Biochemist: The target is 5-formyltetrahydrofolate cyclo-ligase from Sporolactobacillaceae: MLSKKELRKNMKRCLQEITNLDIEASKIHQQIYQQSWWQQAETVAVTVSTVNELDTTALIEAAWQSHKRVVIPKCFPEERRLDFREITRWDQVEKSFYNLHEPKLALTMSVPKKEMDLIIVPGLAFDPRGYRIGFGGGYYDRFLASCSAVKVAQAVDCQVCNQVPAESHDIAVDMIVTPSEVMKCSV

The starting binder is a nanobody: QVQLQESGGGLVQAGGSLRLSCAAAGRTSNIEYIGWFRQAPGKEREFVGTMEASKGDTYYADSVKGRFIISRDNAKNTVYLQMNSLKPEDTAVYYCAALVTDERTDELTFYWGQGTQVTVSS

Here is the predicted structure of the unmutated complex.
């Protein structure tokens, strides 16, 4: 089993080698839109994508067009905490110290975890059990504990590994959506 | 551990320029991001700009974009903040900050300098 560091390096390289990542993201999104858990969701939690990630901006705009509430996370690194806040416009978003798109605190309101129906969970690598290697810090594992939302990851094929390193308190996603399929995760 | 030491603060007239330095010492190979925050009297500490350590890409707060430039000297483990076209609103204590990842645990930790005063007179 590869180390977390080796997996991150391999996945970043794999993503950079894809000819048109936006086309792959669009295929993933078309499958998401057909799912009952997307159609029924009133509040969607999602991270705004950065360069060289599968796009979430089109997903956010689709959620707004469908009259869903969109919440995005603000990181508090000293507390290792995510605070999800509603955005209705892109001008409520700013870049953080670690080059993430985060909600402007002065223009947004926090939304309780229990109000979230669906969360699009970011990661660099995933396995069929639903475990992932993220960008670091364990923020999502902490947040997802006691979270009742449907937990979905988007991934291209090369991001799906046979197995990723996982610890006893790590939280698996419920589904992984690739350009070709919706995978129900089993532990 | 990482230790950060700022220098280069001072008094400057509006429209002027100033360059701050941040020397990093200790276990600097695990720094993911290094950059600057500032805090004016009676206000919260605010993000100014950052550099991603491995690629050197930079990103800035809207209030300073186009006026402030972050650069580095890898041989000296030093990051600079070049501040141009300074305004009285830029008056603050400027803090160097580094975000460091422990490879084994994925824990993220901020390390902070002691701060350097920048005062912009009108």
């Amino acid at each position: 089993m590869l180390s977390k560091k080796e997996l991150r390096k391999n996945m970043k390289r794999c993503l950079q080698e894809i000819t048109n990542l936006d086309i792959e993201a669009s295929k993933i999104h078309q499958q998401i839109y057909q799912q009952s858990w997307w159609q029924q969701a009133e509040t969607v939690a999602v991270t705004v994508s950065t360069v060289n990630e599968l796009d979430t901006t089109a997903l956010i705009e689709a959620a707004w067009q469908s009259h869903k509430r969109v919440v995005i996370p603000k990181c508090f690194p000293e507390e290792r905490r995510l605070d999800f806040r509603e955005i209705t416009r892109w001008d409520q978003v700013e870049k953080s110290f670690y080059n993430l798109h985060e909600p402007k605190l002065a223009l947004t309101m926090s939304v309780p975890k229990k109000e979230m129906d669906l969360i699009i969970v970011p990661g660099l690598a995933f396995d069929p059990r639903g475990y992932r290697i993220g960008f670091g810090g364990g923020y999502y594992d902490r947040f997802l504990a006691s979270c009742s939302a449907v937990k979905v990851a988007q991934a291209v094929d090369c991001q799906v590994c046979n197995q990723v390193p996982a610890e006893s308190h790590d939280i698996a996603v419920d589904m992984i959506v690739t350009p070709s399929e919706v995978m129900k995760c089993s532990v | 551990q990482v230790q950060l030491q700022e220098s280069g603060g001072g008094l400057v007239q509006a429209g002027g320029s100033l360059r701050l330095s941040c020397a990093a010492a200790g276990r600097t190979s695990n720094i993911e991001y290094i950059g600057w925050f500032r805090q004016a009297p009676g206000k919260e500490r605010e993000f100014v700009g950052t550099m991603e350590a491995s690629k050197g890409d930079t990103y800035y707060a809207d209030s300073v974009k186009g006026r402030f430039i972050i650069s580095r000297d890898n041989a000296k483990n030093t990051v600079y903040l070049q501040m141009n076209s300074l305004k009285p609103e830029d008056t603050a204590v400027y803090y160097c900050a580094a975000l460091v990842t422990d490879e084994r645990t994925d824990e993220l930790t901020f390390y902070w300098g002691q701060g350097t005063q920048v005062t912009v007179s009108s």

How does it sit?

Structural biologist: It gathers around a target loop bearing Phe97 and Tyr98, with each chain numbered sequentially, not by an antibody scheme. Binder Tyr33, Phe37, Phe47, Thr50, Ala97 and Phe110 surround target Phe97, while binder Tyr33, Leu99 and Phe110 meet target Tyr98. In the binder's CDR3 loop, Asp106 forms a salt bridge with target Arg8, and Glu107 with target Arg80 and Arg142. These structures, like every change in binding we discuss, are predictions rather than measurements.

Biochemist: What does Tyr33Phe/Gly35Lys/Thr50Leu/Leu108Met do, across the binder's three CDRs?

Structural biologist: It is predicted to impair binding severely. Binder Tyr33 and Thr50 hydrogen-bond to the backbone of target Tyr98 and Phe97, respectively, and both replacements lack a hydroxyl. Lys35 also adds bulk and charge near target Phe97. These are plausible costs, but the design has no reliable pose to check them against. The starting sequence remains the working design.

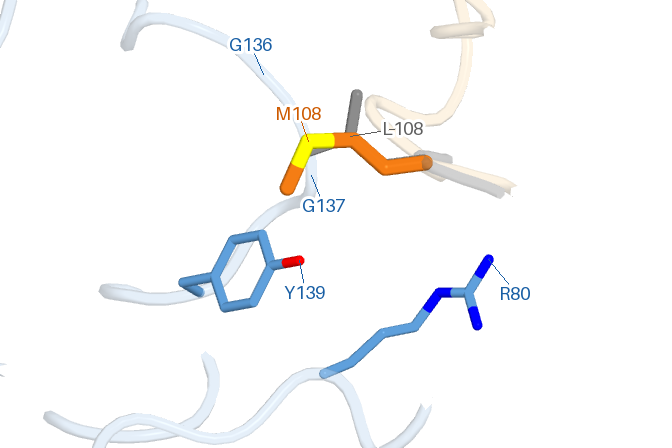
Leu108Met is overlaid on the earlier pose near target Arg80 and Tyr139, with the old side chain gray, the new one orange and target residues blue. Dashes in these pictures mark polar contacts in a single prediction; the discussion ignores those that don't recur across predictions.

Biochemist: How about Tyr59Phe in CDR2, with Leu99Val/Glu103Leu/Phe110Val in CDR3?

Structural biologist: That design is expected to be a weaker binder, so it is set aside. Binder Leu99 rests against target Tyr98, and binder Phe110 against target Pro77, Phe97 and Tyr98. Shrinking both may leave those rings poorly covered, though the new contacts are uncertain and no single mutation can be blamed.

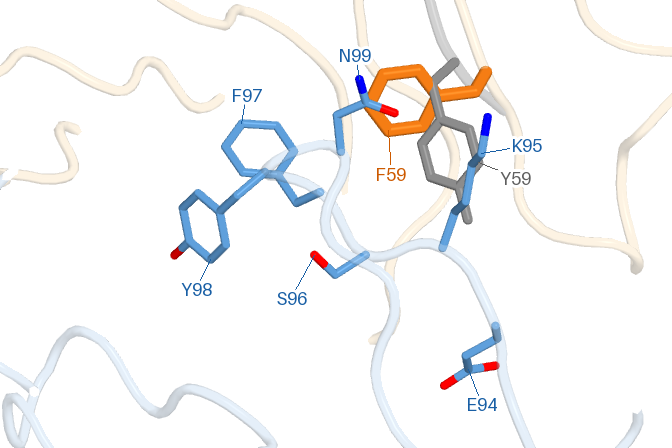
Tyr59Phe is shown beside target residues Glu94 through Asn99.

Biochemist: And Glu103Asn alone, in CDR3?

Structural biologist: Predicted binding is essentially unchanged. The glutamate has no lasting contact, and the asparagine only grazes target Lys5, so removing this charge seems to matter little. The working design stays as it is.

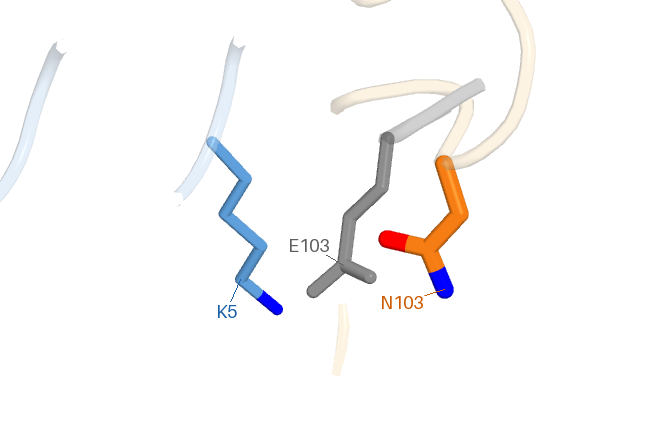
Glu103Asn is shown with target Lys5.

Biochemist: What happens with Glu32Lys in CDR1 and Glu103Asp/Asp106Gly/Glu107Asp in CDR3?

Structural biologist: The complex is predicted to be about as stable as before. Binder Asp107 takes over the salt bridge to target Arg8 from position 106, giving up target Arg80 and Arg142. The backbones of binder Asp103 and Gly106 hydrogen-bond to target Lys5 and Arg8, and framework Glu44 pairs with target Arg81. However, binder Lys32 sits near the like charge of target Lys12, and binder Tyr33 loses its hydrogen bond. Gains and losses may cancel, and the mutations are not kept.

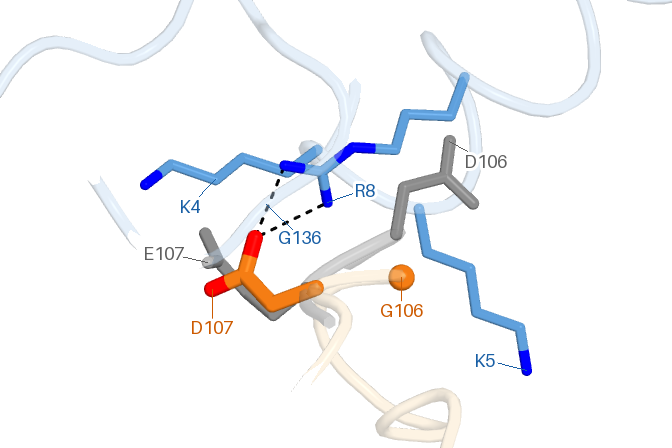
Glu107Asp and Asp106Gly appear with target Lys4, Lys5, Arg8 and Gly136, with the old binder overlaid on the new pose.

Biochemist: What of Ile34Trp/Asp106Glu/Leu108His/Phe110Lys, in CDR1 and CDR3?

Structural biologist: Together they are predicted to destabilize the complex greatly, and are dropped. Lys110 puts a charge where the binder had a ring against three largely nonpolar target residues, and Glu106 lengthens the acid that pairs with target Arg8. Either could hurt, as could the bulky tryptophan, but without a dependable pose that is inference.

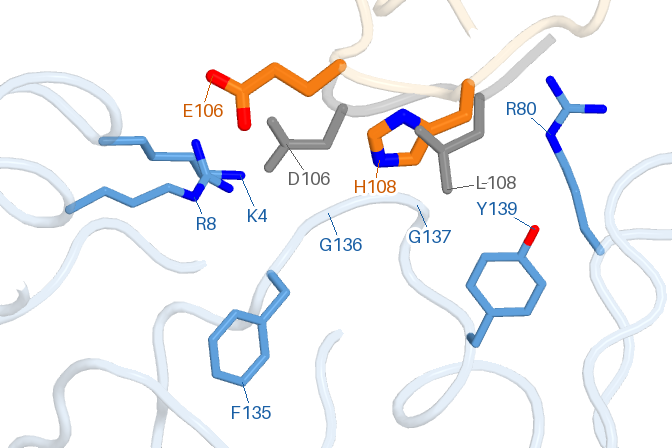
Asp106Glu and Leu108His are overlaid on the earlier pose near target Arg8, Arg80 and Tyr139.

Biochemist: And Ile34Phe/Gly35Leu/Leu99Met/Asp106Leu, in the same loops?

Structural biologist: This set is predicted to impair binding and is also left behind. Leucine cannot replace the salt bridge from binder Asp106 to target Arg8. Binder positions 34 and 35 only brush target Phe97, and enlarging them may disturb the neighboring residues that hold it. Where the new side chains settle is unclear.

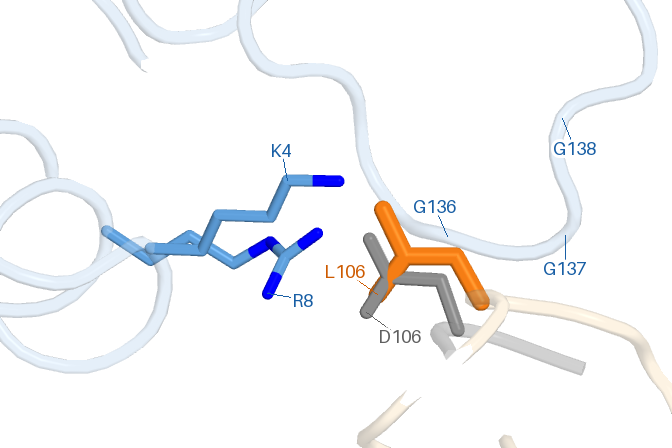
Asp106Leu is overlaid on the earlier pose beside target Lys4, Arg8 and Gly136 through Gly138.

Biochemist: What does Ala97Thr do, at the base of CDR3?

Structural biologist: It leaves predicted binding about the same. Alanine and threonine both lie against target Phe97, which suggests there is room for a slightly larger side chain but no reward for it. The working design keeps alanine.

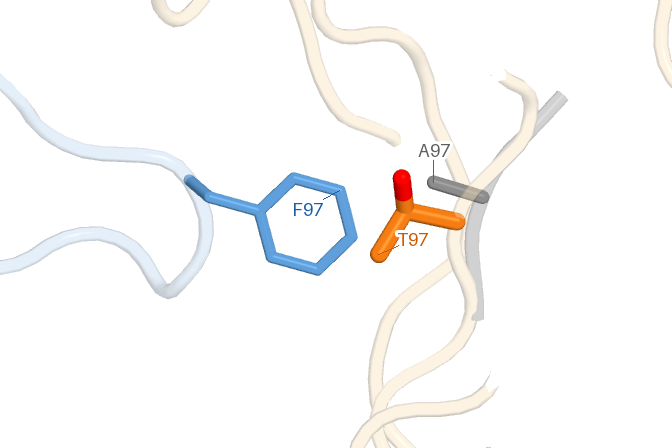
Binder mutation Ala97Thr is shown against target Phe97.

Biochemist: How does Tyr33Phe/Ala97Phe/Leu99Val/Glu107Ser fare?

Structural biologist: It is expected to be a much weaker binder and is not adopted. A phenylalanine at binder position 97 may crowd the space that target Phe97 occupies, while Ser107 cannot form salt bridges with target Arg80 and Arg142. No trustworthy pose emerges to distinguish these explanations.

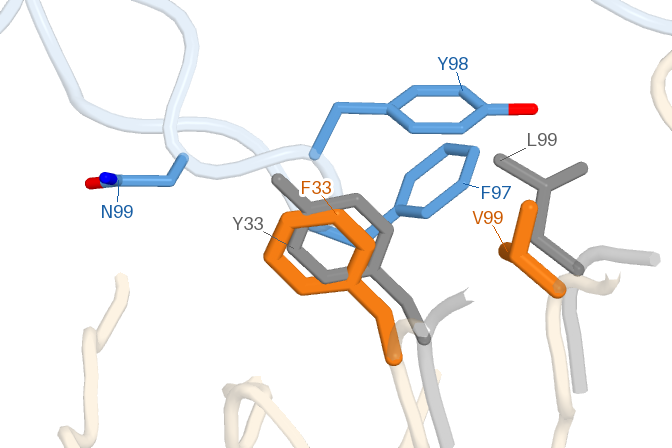
Tyr33Phe and Leu99Val are shown with target Phe97, Tyr98 and Asn99.

Biochemist: And Tyr33Phe/Glu103Asn/Arg104Glu/Glu107Tyr?

Structural biologist: This combination is predicted to improve binding greatly, and it becomes the working design. Binder Arg104 had no stable partner, whereas Glu104 makes a salt bridge and a backbone hydrogen bond with target Lys4. Binder Tyr107 gives up two salt bridges but lies against target Arg80, Gly138, Tyr139 and Arg142; aromatic rings often pair well with arginine's flat end.

The backbones of binder Asn103 and Thr105 gain hydrogen bonds to target Arg8 and Gly138, and binder Asp106 gains one to target Gly134. Binder Phe33 keeps its packing without the hydroxyl's hydrogen bond, while binder Phe47 loses contact with target Ser96. A better-seated CDR3 seems the likely reason, though no one mutation can take the credit.

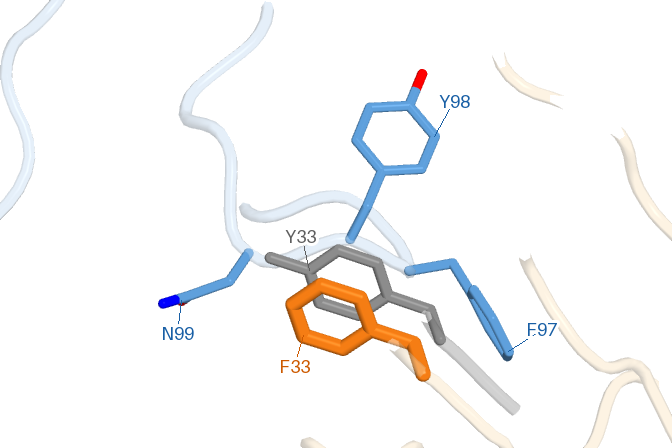
Tyr33Phe is shown beside target Phe97, Tyr98 and Asn99.

Biochemist: What about Leu99Val by itself, in CDR3?

Structural biologist: It is predicted to stabilize the complex and joins the working design. Leucine here touches target Phe97 and Tyr98, and valine only Phe97, so the contacts do not explain the gain. Perhaps the shorter, branched side chain suits the base of the loop. The same mutation appeared in two discarded designs, which shows how little a group's result says about each member.

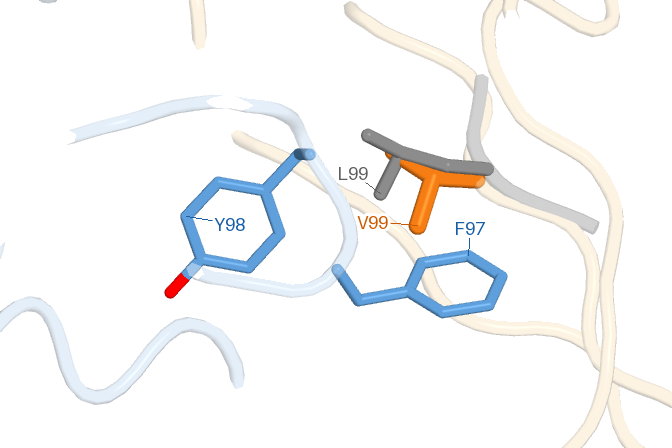
Leu99Val is shown with target Phe97 and Tyr98.

Biochemist: What follows from Glu52Asp in CDR2 with Thr105Asp/Tyr107Phe/Leu108Met in CDR3?

Structural biologist: The result is expected to be a stronger binder, and all four mutations carry forward. Binder Met108 retains leucine's contacts with target Pro77 and Tyr98 and its backbone hydrogen bond to target Tyr139, and now also nestles against that tyrosine. Binder Phe107 keeps the same partners, suggesting the hydroxyl is dispensable. Binder Asp105 preserves the backbone bond to target Gly138, and position 52 still has no consistent contact. Flexible methionine may fill the space better, but its effect is not isolated.

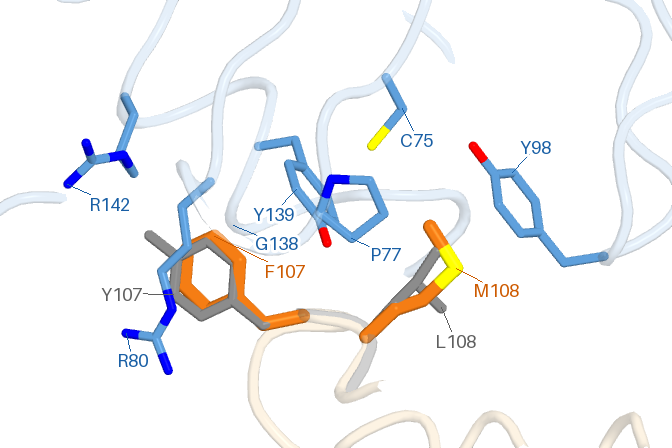
Tyr107Phe and Leu108Met are shown among target Pro77, Arg80, Tyr98, Tyr139 and Arg142.

Biochemist: How about Phe33Lys/Gly35Leu/Asp105Asn/Phe107Val?

Structural biologist: Those mutations are predicted to impair binding sharply, so the working design stands. Lysine replaces a binder ring that meets target Phe97, Tyr98 and Asn99, and valine is probably too short to span target Arg80, Tyr139 and Arg142. Both patches may suffer at once, although the binder cannot be placed with confidence.

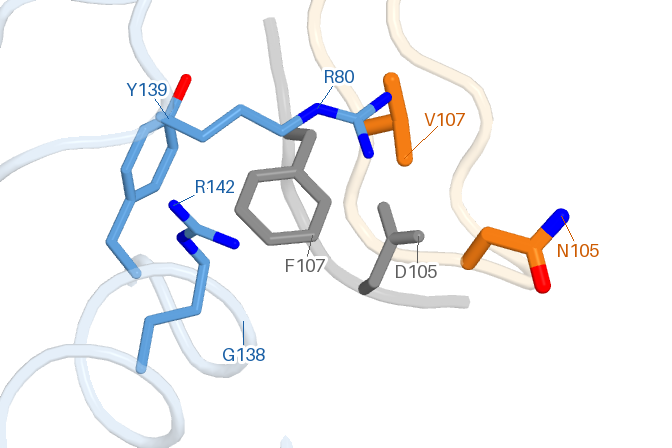
Phe107Val and Asp105Asn are overlaid on the earlier pose near target Arg80, Gly138, Tyr139 and Arg142.

Biochemist: And Tyr59Leu/Asp105Gln/Met108Val/Phe110Ser?

Structural biologist: A large destabilization is predicted, and none is kept. In the working design, binder Met108 and Phe110 both cover target Pro77 and Tyr98, while binder Tyr59 leans on target Lys95. Valine and serine offer much less nonpolar surface, a reasonable explanation, though the new arrangement is unresolved.

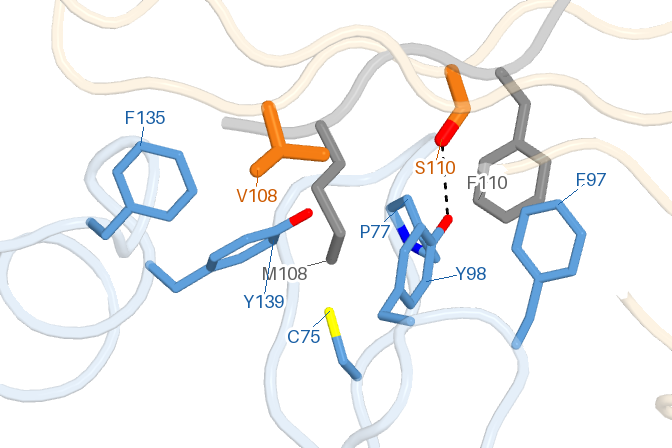
Met108Val and Phe110Ser are shown with target Pro77, Phe97, Tyr98 and Tyr139.

Biochemist: What does Tyr59Asn do alone?

Structural biologist: It makes no appreciable difference to predicted binding. Asparagine still contacts target Lys95, so a ring seems unnecessary at this CDR2 position. Binder Asp105 also gains a salt bridge to target Lys4, without evident benefit. The working design retains tyrosine.

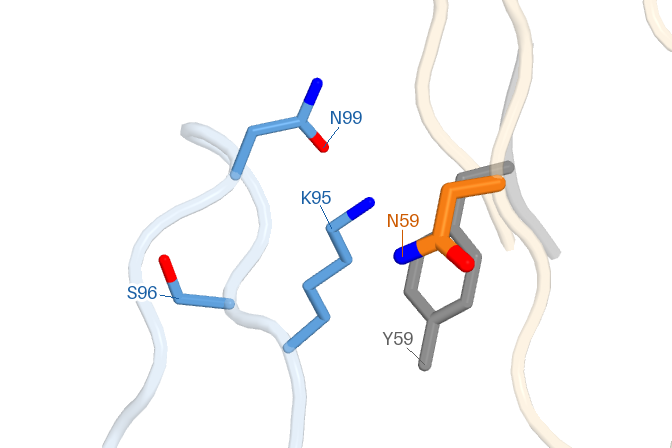
Tyr59Asn is shown beside target Lys95, Ser96 and Asn99.

Biochemist: What happens with Phe33Leu/Asp105Pro/Phe107Leu/Phe110Ile?

Structural biologist: That design is expected to be a far weaker binder and is discarded. Of their former target partners, binder Leu33 keeps only Tyr98 and Ile110 only Phe97, while Leu107 merely skims target Gly136 and Gly137. Binder Pro105 loses the backbone bond to target Gly138, and binder Asn103 and Glu104 lose theirs too. New packing by binder Phe47, Tyr59 and Val99 apparently cannot compensate. The aliphatic side chains may lack the rings' reach, and proline, rigid and without an amide hydrogen, may reshape the loop.

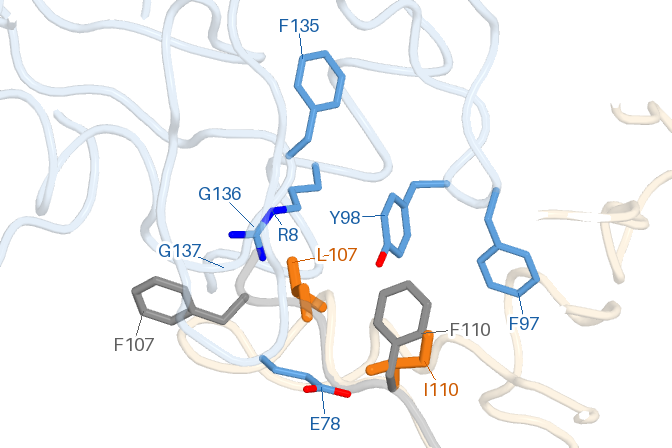
Phe107Leu and Phe110Ile appear with target Phe97, Tyr98, Gly136 and Gly137, with the old binder overlaid on the new pose.

Biochemist: Which design is best overall?

Structural biologist: The one carrying Tyr33Phe/Glu52Asp/Leu99Val/Glu103Asn/Arg104Glu/Thr105Asp/Glu107Phe/Leu108Met. It is expected to be a much stronger binder than the start, and its interface is modelled with confidence.

Its sequence is: QVQLQESGGGLVQAGGSLRLSCAAAGRTSNIEFIGWFRQAPGKEREFVGTMDASKGDTYYADSVKGRFIISRDNAKNTVYLQMNSLKPEDTAVYYCAAVVTDNEDDFMTFYWGQGTQVTVSS

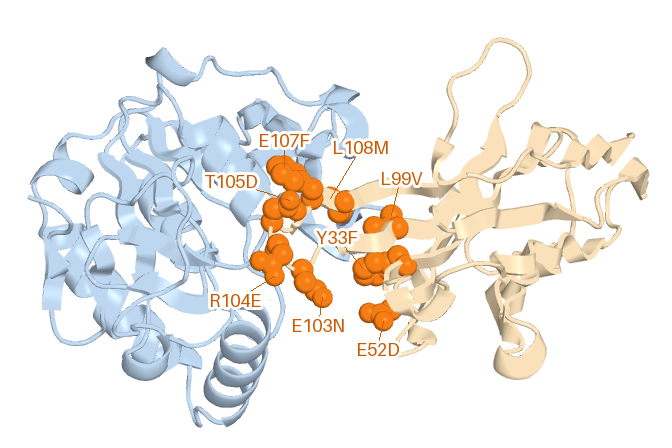
The whole final complex is shown with the target pale blue, the binder pale orange and side chains that differ from the start as orange spheres.

Biochemist: So what does this target want from a binder?

Structural biologist: The predictions favor a largely nonpolar pocket around target Phe97, built from binder Phe33, Phe37, Phe47 and Phe110, with a small residue at 97, valine at 99 and Thr50 bonding to the target backbone. They also favor an aromatic ring at binder 107 against target Arg80, Tyr139 and Arg142, and methionine or leucine at 108 against target Pro77 and Tyr98.

The polar contacts come from the backbone of binder residues 103 to 105, which bonds to target Arg8, Lys4 and Gly138, and from binder Asp106, which pairs with target Arg8 and bonds to the backbone of target Phe135 through Gly137. An acid at binder 104 suits this basic neighborhood, while position 59 is more forgiving.

The predictions argue against bulk at binder 35 or 97, proline at 105, and replacing the rings at 33, 107 and 110 with smaller or charged side chains, though each of those warnings rests on mutations made in combination.